# Reading the interface between a minibinder and a core-binding domain protein

Our target is a core-binding (CB) domain-containing protein from the Bacteroidota/Chlorobiota group: MNEAYNLLVNEKEKFLHFFKHRFPVFHNSNVFYRDIEYSVRYYLESRNVKLNTNTLIKVTGELIRYFETNTIFVYMSPKTWMINYPEFVTAPPVVETEAGVTK

We start from this 68-residue minibinder: SDAELQREQDELTERLVEKIDEEDFEAAAEIIREAEEVARKVVNPELKRILRHNAEAMLRLLERVKAQ

Predicted complex (target, then binder):
Amino acid sequence: MNEAYNLLVNEKEKFLHFFKHRFPVFHNSNVFYRDIEYSVRYYLESRNVKLNTNTLIKVTGELIRYFETNTIFVYMSPKTWMINYPEFVTAPPVVETEAGVTK
Amino acid sequence: SDAELQREQDELTERLVEKIDEEDFEAAAEIIREAEEVARKVVNPELKRILRHNAEAMLRLLERVKAQ
């Protein structure tokens, strides 16, 4: 039970990149519970870990709480968080400043 | 202000999730259109991009739910 949670926490950067690949997310953008749960299920399956639905919900909730405690997820409302992960560049036109500004 | 616009979209996001849970997909679609208008009003280009992305994410969520 806690083994899946420990795997996700120990590999949190890989999990977040897996999540970003599936759901386009930038620093300070919103993330939804349904998308987080989906990503937990399939990340764990890619590591040969399959969870039943009840355990998946529990592990997903624990992971979200971990991200809240570490201020990676900022609670906004039920089933919705803002991601605080500066590594996920918001694509400003400067670094990414340059193409979005020409409009 | 841009901060007020962000707060407006945050409130729309909460209402979107509520309407999706209620299966009121017509109200959800209207909320998404409002979120898009809020994003268009933002002056700071970085924040504008974030809010436009959030509105796109709302639409993708609604489409996934409707397809179930």

Let's look at the site. The binder's first helix lies against target N30, F32, M76, S77 and K79. Its third helix meets the target's P24 and F26 loop, the N28 to N30 strand, F32, helical R34 and D35, and A91. Every structure and binding outcome here comes from computation, not measurement.

## 1. E14D/E46D/Q68I

We begin with E14D/E46D/Q68I, and predicted binding is far weaker than at the start. Binder E14 packs on target S77, Q68 grazes target R34, and E46 has no steady partner. The variant finds no reliable placement, and we cannot tell which substitution is responsible.

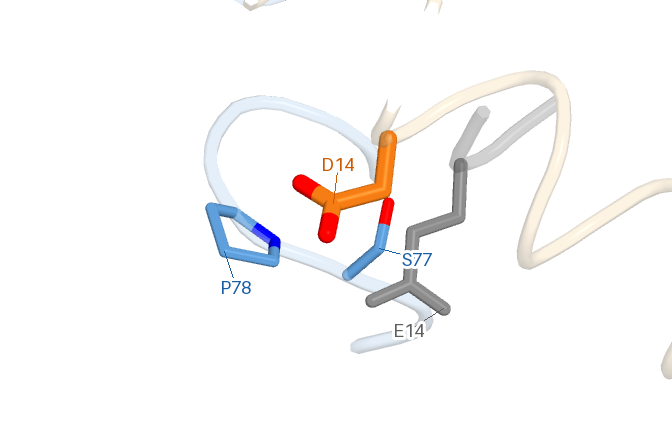
E14D near target S77 and P78, with the old side chain gray, the new one orange and target residues blue. Dashes in these pictures mark polar contacts in a single prediction; the text counts only contacts that most of the models share.

## 2. N54Q

With N54Q, modelled target engagement falls sharply. Binder N54, in the third helix, rests on target S29 and N30 and hydrogen-bonds to the N30 backbone. Glutamine keeps the amide but adds a carbon, and no convincing complex forms, suggesting that reach matters here.

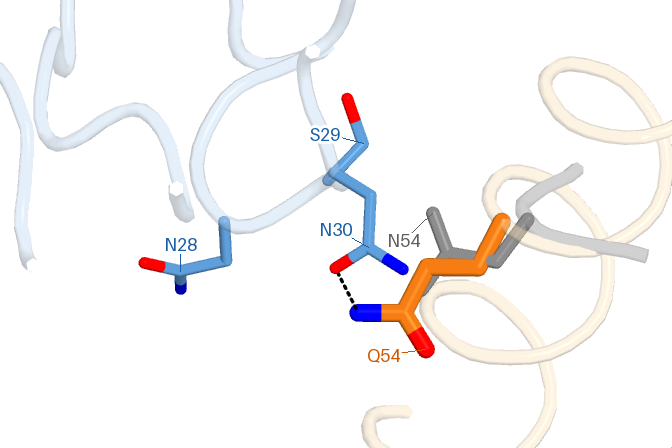
N54Q beside target N28, S29 and N30.

## 3. I50Q/H53Y/R60F

Our calculations indicate that I50Q/H53Y/R60F strongly disfavors the complex. Binder I50 packs on target N28 and S29, H53 on target P24 and F26, and R60 on target P24. Lost hydrophobic packing or added aromatic bulk could each explain why the placement becomes uncertain.

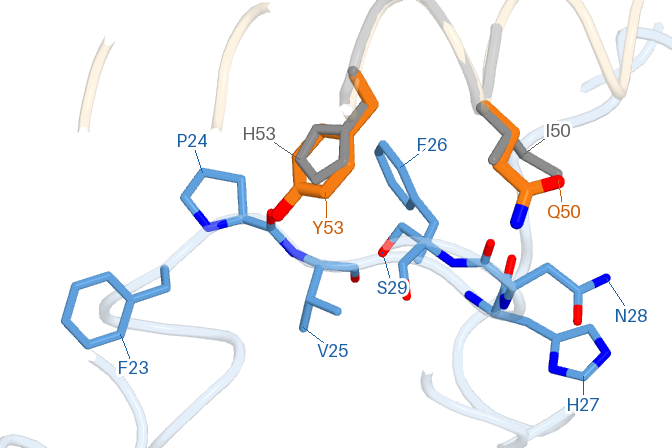
H53Y and I50Q, laid onto the earlier pose, near target P24, F26, N28 and S29.

## 4. N54S

For N54S, the prediction is much weaker binding, with no dependable pose. Serine can hydrogen-bond, but may be too short to reach the target's N30 backbone. So both a longer and a shorter polar side chain fall well behind asparagine.

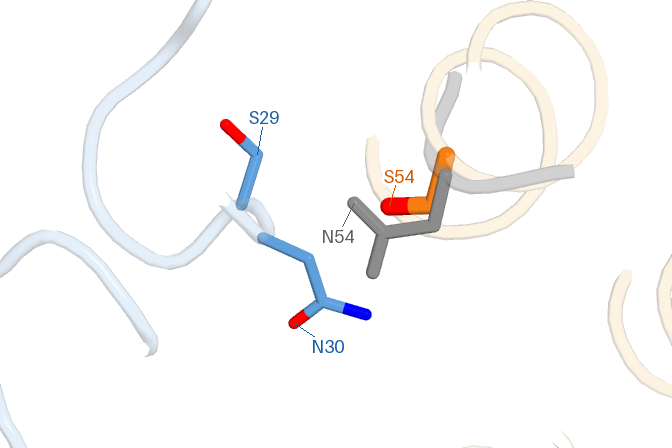
N54S, laid onto the earlier pose, beside target S29 and N30.

## 5. E46Q

E46Q leaves predicted engagement comparable to the start. This third-helix position has no steady target contact before or after, so removing its charge seems to matter little. We keep E46.

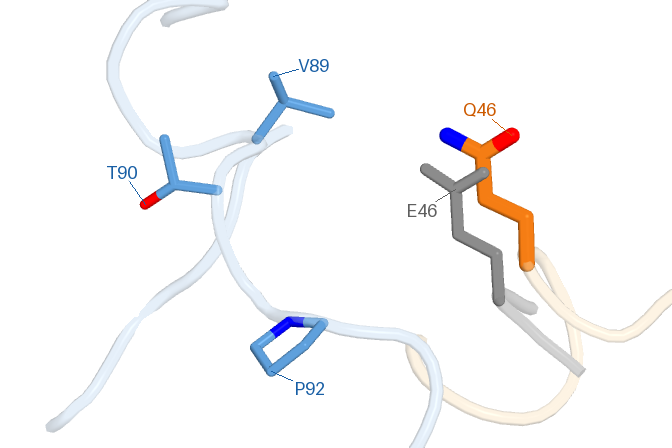
E46Q near target V89, T90 and P92.

## 6. E46K

E46K is computed to be about neutral toward complex formation. Even with the charge reversed, the side chain finds no lasting partner. The starting sequence remains the best design so far.

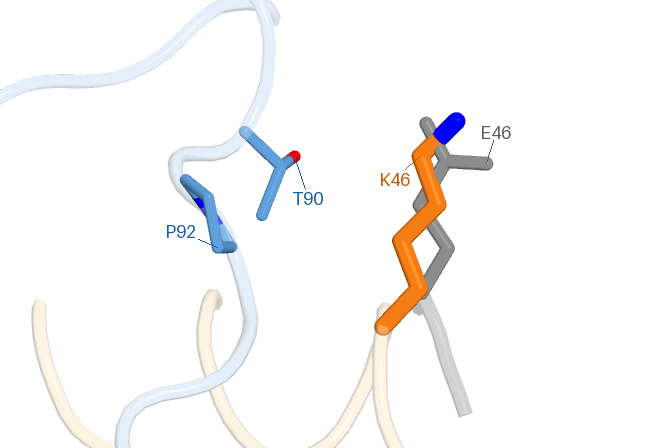
E46K near target T90 and P92.

## 7. N54E

With N54E, expected binding weakens greatly, and no clear pose emerges. Glutamate has glutamine's extra length and, when charged, cannot donate a hydrogen bond. Either could spoil the fit against target N30.

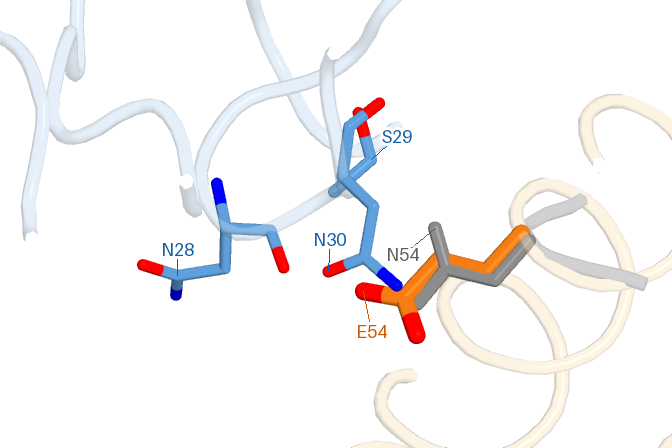
N54E, laid onto the earlier pose, beside target N28, S29 and N30.

## 8. T13F/E46Q/R64H

T13F/E46Q/R64H sharply reduces modelled engagement, leaving the placement uncertain. Binder T13 hydrogen-bonds to target N30 and packs on F32, while binder R64 packs on target F23 and forms a salt bridge with D35. E46Q alone is neutral, so suspicion falls on the bulky phenylalanine, the shorter histidine, or both.

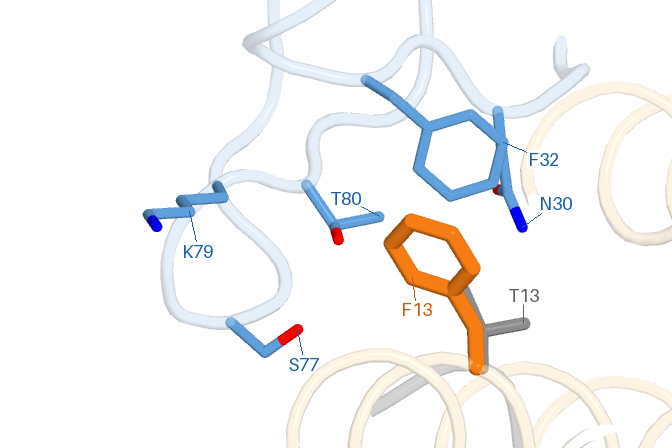
T13F, laid onto the earlier pose, among target N30, F32, S77, K79 and T80.

## 9. E56R

The calculations indicate that E56R favors complex formation. Neither side chain at this third-helix position steadily touches the target, so contacts don't explain the gain, though a longer-range charge effect is possible. We carry E56R forward in the best design so far.

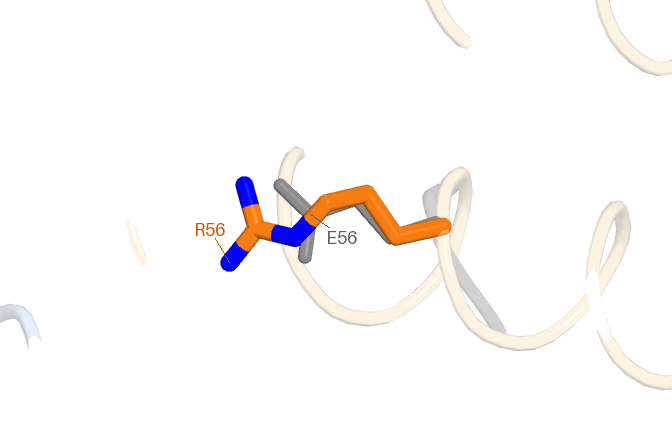
E56R, with no target residue close enough to draw.

## 10. E14T/R49Y/A57V

For E14T/R49Y/A57V, predicted binding is far below the best design so far. Beforehand, binder E14 packs on target S77, R49 brushes target F26 and A91 to P93, and A57 grazes target F32. Afterward there is no trustworthy pose. Valine might crowd F32, but we cannot separate the substitutions.

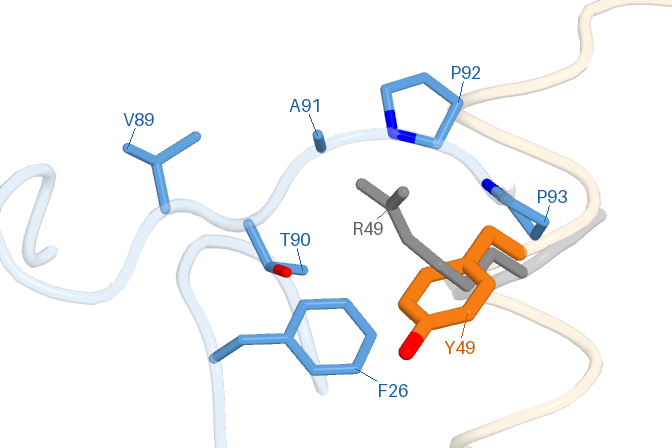
R49Y near target F26 and the stretch from V89 to P93.

## 11. E14Q

E14Q reduces predicted engagement. Glutamine still packs on target S77, so the contacts offer no explanation. The side chains are similar in shape, which hints that the negative charge helps. E14 stays.

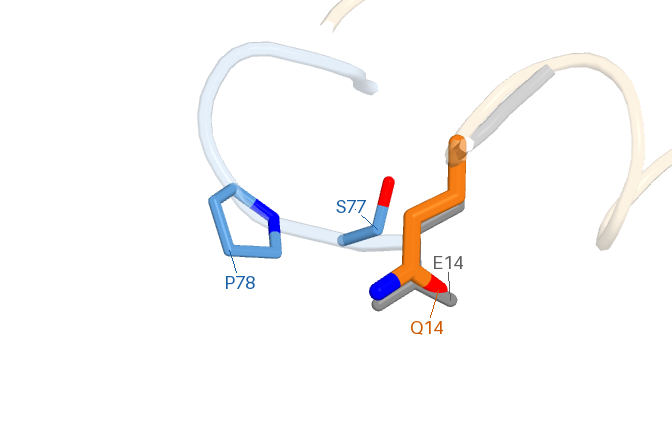
E14Q beside target S77 and P78.

## 12. H53Q

H53Q, by our calculations, favors the complex. Glutamine keeps histidine's hydrogen bond to the target's P24 backbone and its packing on P24 and F26, and now touches V25 too. Binder R64 also picks up target Y38. A flexible amide may follow this loop better than a ring does. H53Q joins E56R.

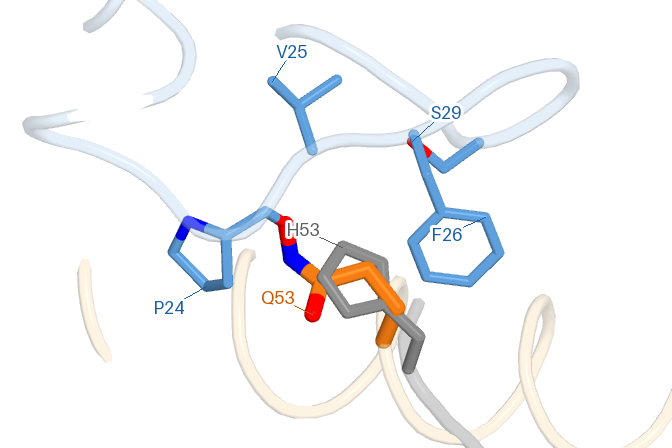
H53Q against target P24, V25, F26 and S29.

## 13. E11R/L16V/E63R

With E11R/L16V/E63R, predicted binding improves on the best design so far. None of these positions steadily contacts the target, before or after, although binder D21 now packs on its salt-bridge partner, target K79. The effect is presumably indirect, and no single substitution gets the credit. We carry them all forward.

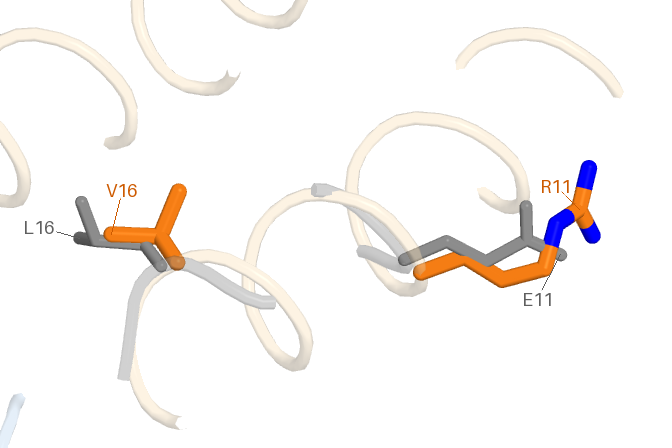
E11R and L16V, with no target residue close enough to draw.

## 14. Q68W

Q68W lowers modelled engagement. At the binder's very end, tryptophan only skims target R34, just as glutamine does. The large ring buys no packing, though that doesn't explain the loss. We keep Q68.

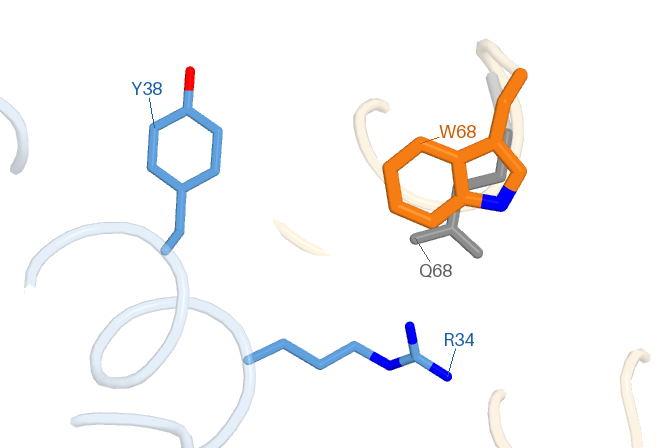
Q68W near target R34 and Y38.

## 15. N54D

N54D is computed to disfavor the complex strongly, with no reliable placement. This is an instructive case, because aspartate is almost asparagine's shape but swaps the amide for a charged carboxylate. Together with the earlier variants, it suggests that the target's N30 backbone needs a hydrogen-bond donor at just asparagine's reach.

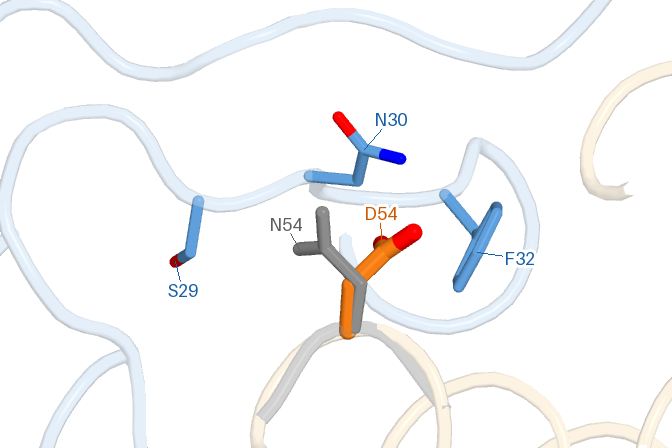
N54D, laid onto the earlier pose, near target S29, N30 and F32.

## 16. D10I/R49Q/Q53M

For D10I/R49Q/Q53M, we predict weaker binding than for the best design so far. Binder I10 still packs on target M76. Binder Q49 hydrogen-bonds to the target's P92 backbone, giving up arginine's hold on T90 and A91. Binder M53 keeps target F26 but loses P24, hydrogen bond included.

Elsewhere, the binder gains packing on target P78 and T80, but binder D21 stops packing on target K79, and binder I50 on target S29. The trade appears unfavorable, though no substitution is isolated.

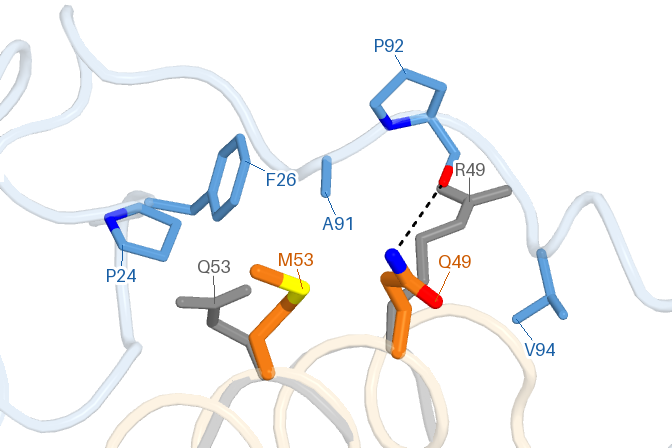
R49Q and Q53M, with the old binder laid onto the new pose, near target P24, F26, A91 and P92.

## 17. D21E/Q53M/R64A

D21E/Q53M/R64A greatly reduces predicted engagement. Binder E21 keeps the salt bridge to target K79, but neither it nor binder V17 packs there any longer. Binder M53 touches target P24 and F26 without the hydrogen bond. Binder A64 loses target F23 and the D35 salt bridge, merely grazing R34. These losses plausibly add up.

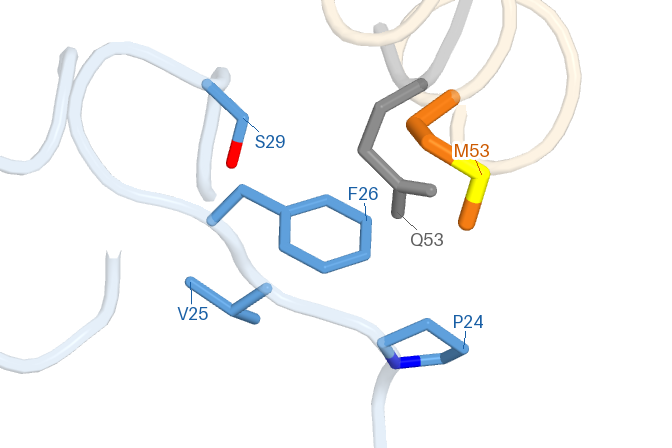
Q53M beside target P24, V25, F26 and S29.

## 18. V65E

Our calculations find V65E roughly neutral. Glutamate keeps valine's packing on target R34 and adds a salt bridge to it. Why no gain? Perhaps the pairing only repays the cost of pulling both charges away from water. We keep V65.

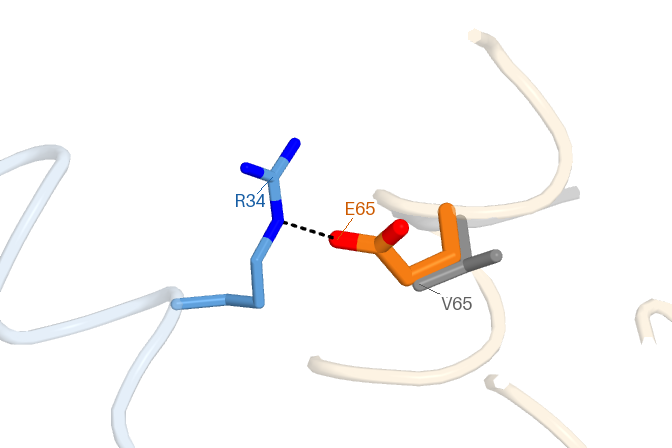
V65E beside target R34.

## 19. A57E

With A57E, expected binding is far weaker, and no convincing pose remains. In the best design so far, binder A57 packs on target F32. Glutamate probably forces both bulk and charge into a tight, hydrophobic spot.

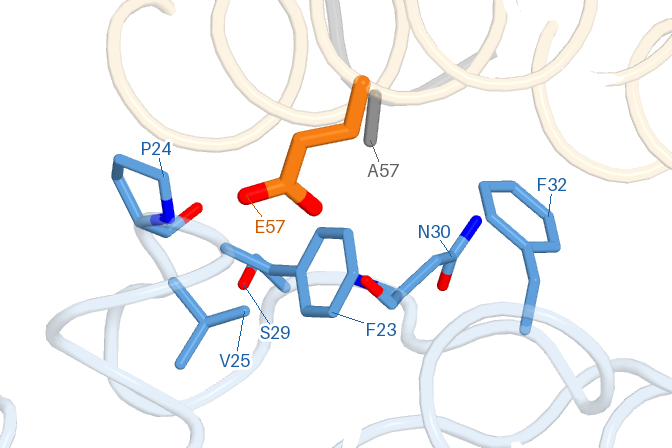
A57E, laid onto the earlier pose, near target P24, V25, N30 and F32.

## What this target wants

The best design overall comes from variant 13 and carries E11R/L16V/H53Q/E56R/E63R: SDAELQREQDRLTERVVEKIDEEDFEAAAEIIREAEEVARKVVNPELKRILRQNARAMLRLLRRVKAQ

Its interface is confidently modelled, and its predicted binding is far better than at the start.

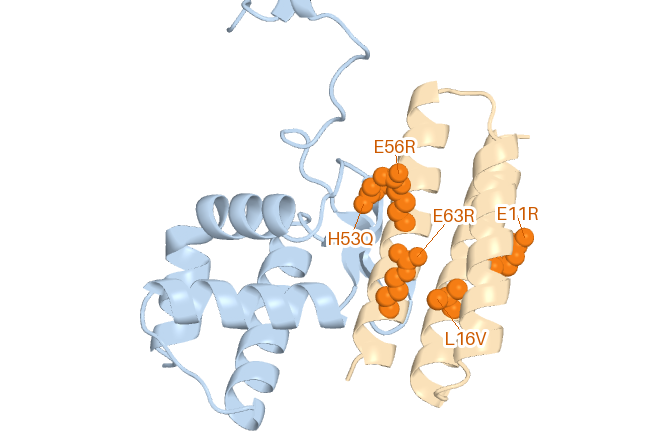
The final complex, target pale blue and binder pale orange, with side chains that differ from the start as orange spheres.

So what do the predictions favor? At the center, they favor asparagine at binder position 54, bonded to the target's N30 backbone, and glutamine at 53, bonded to the P24 backbone. Around target F32, they favor a small residue at binder 57, alongside the largely hydrophobic packing of binder T13, V17, M58 and L61.

Farther out, the favored design pairs binder D21 with target K79 and binder R64 with target D35. Binder R49 holds the target's A91 backbone, and binder I50 covers target N28 and S29. These roles rest on modelled contacts and combined substitutions, so they are less certain. Off the interface, the predictions favor R56 and, as a group, R11, V16 and R63. Binder positions 46 and 65 tolerate the single substitutions tried.

Finally, the predictions advise against glutamine at binder 14, tryptophan at 68, glutamate at 57 and, above all, changing the length or the amide of N54.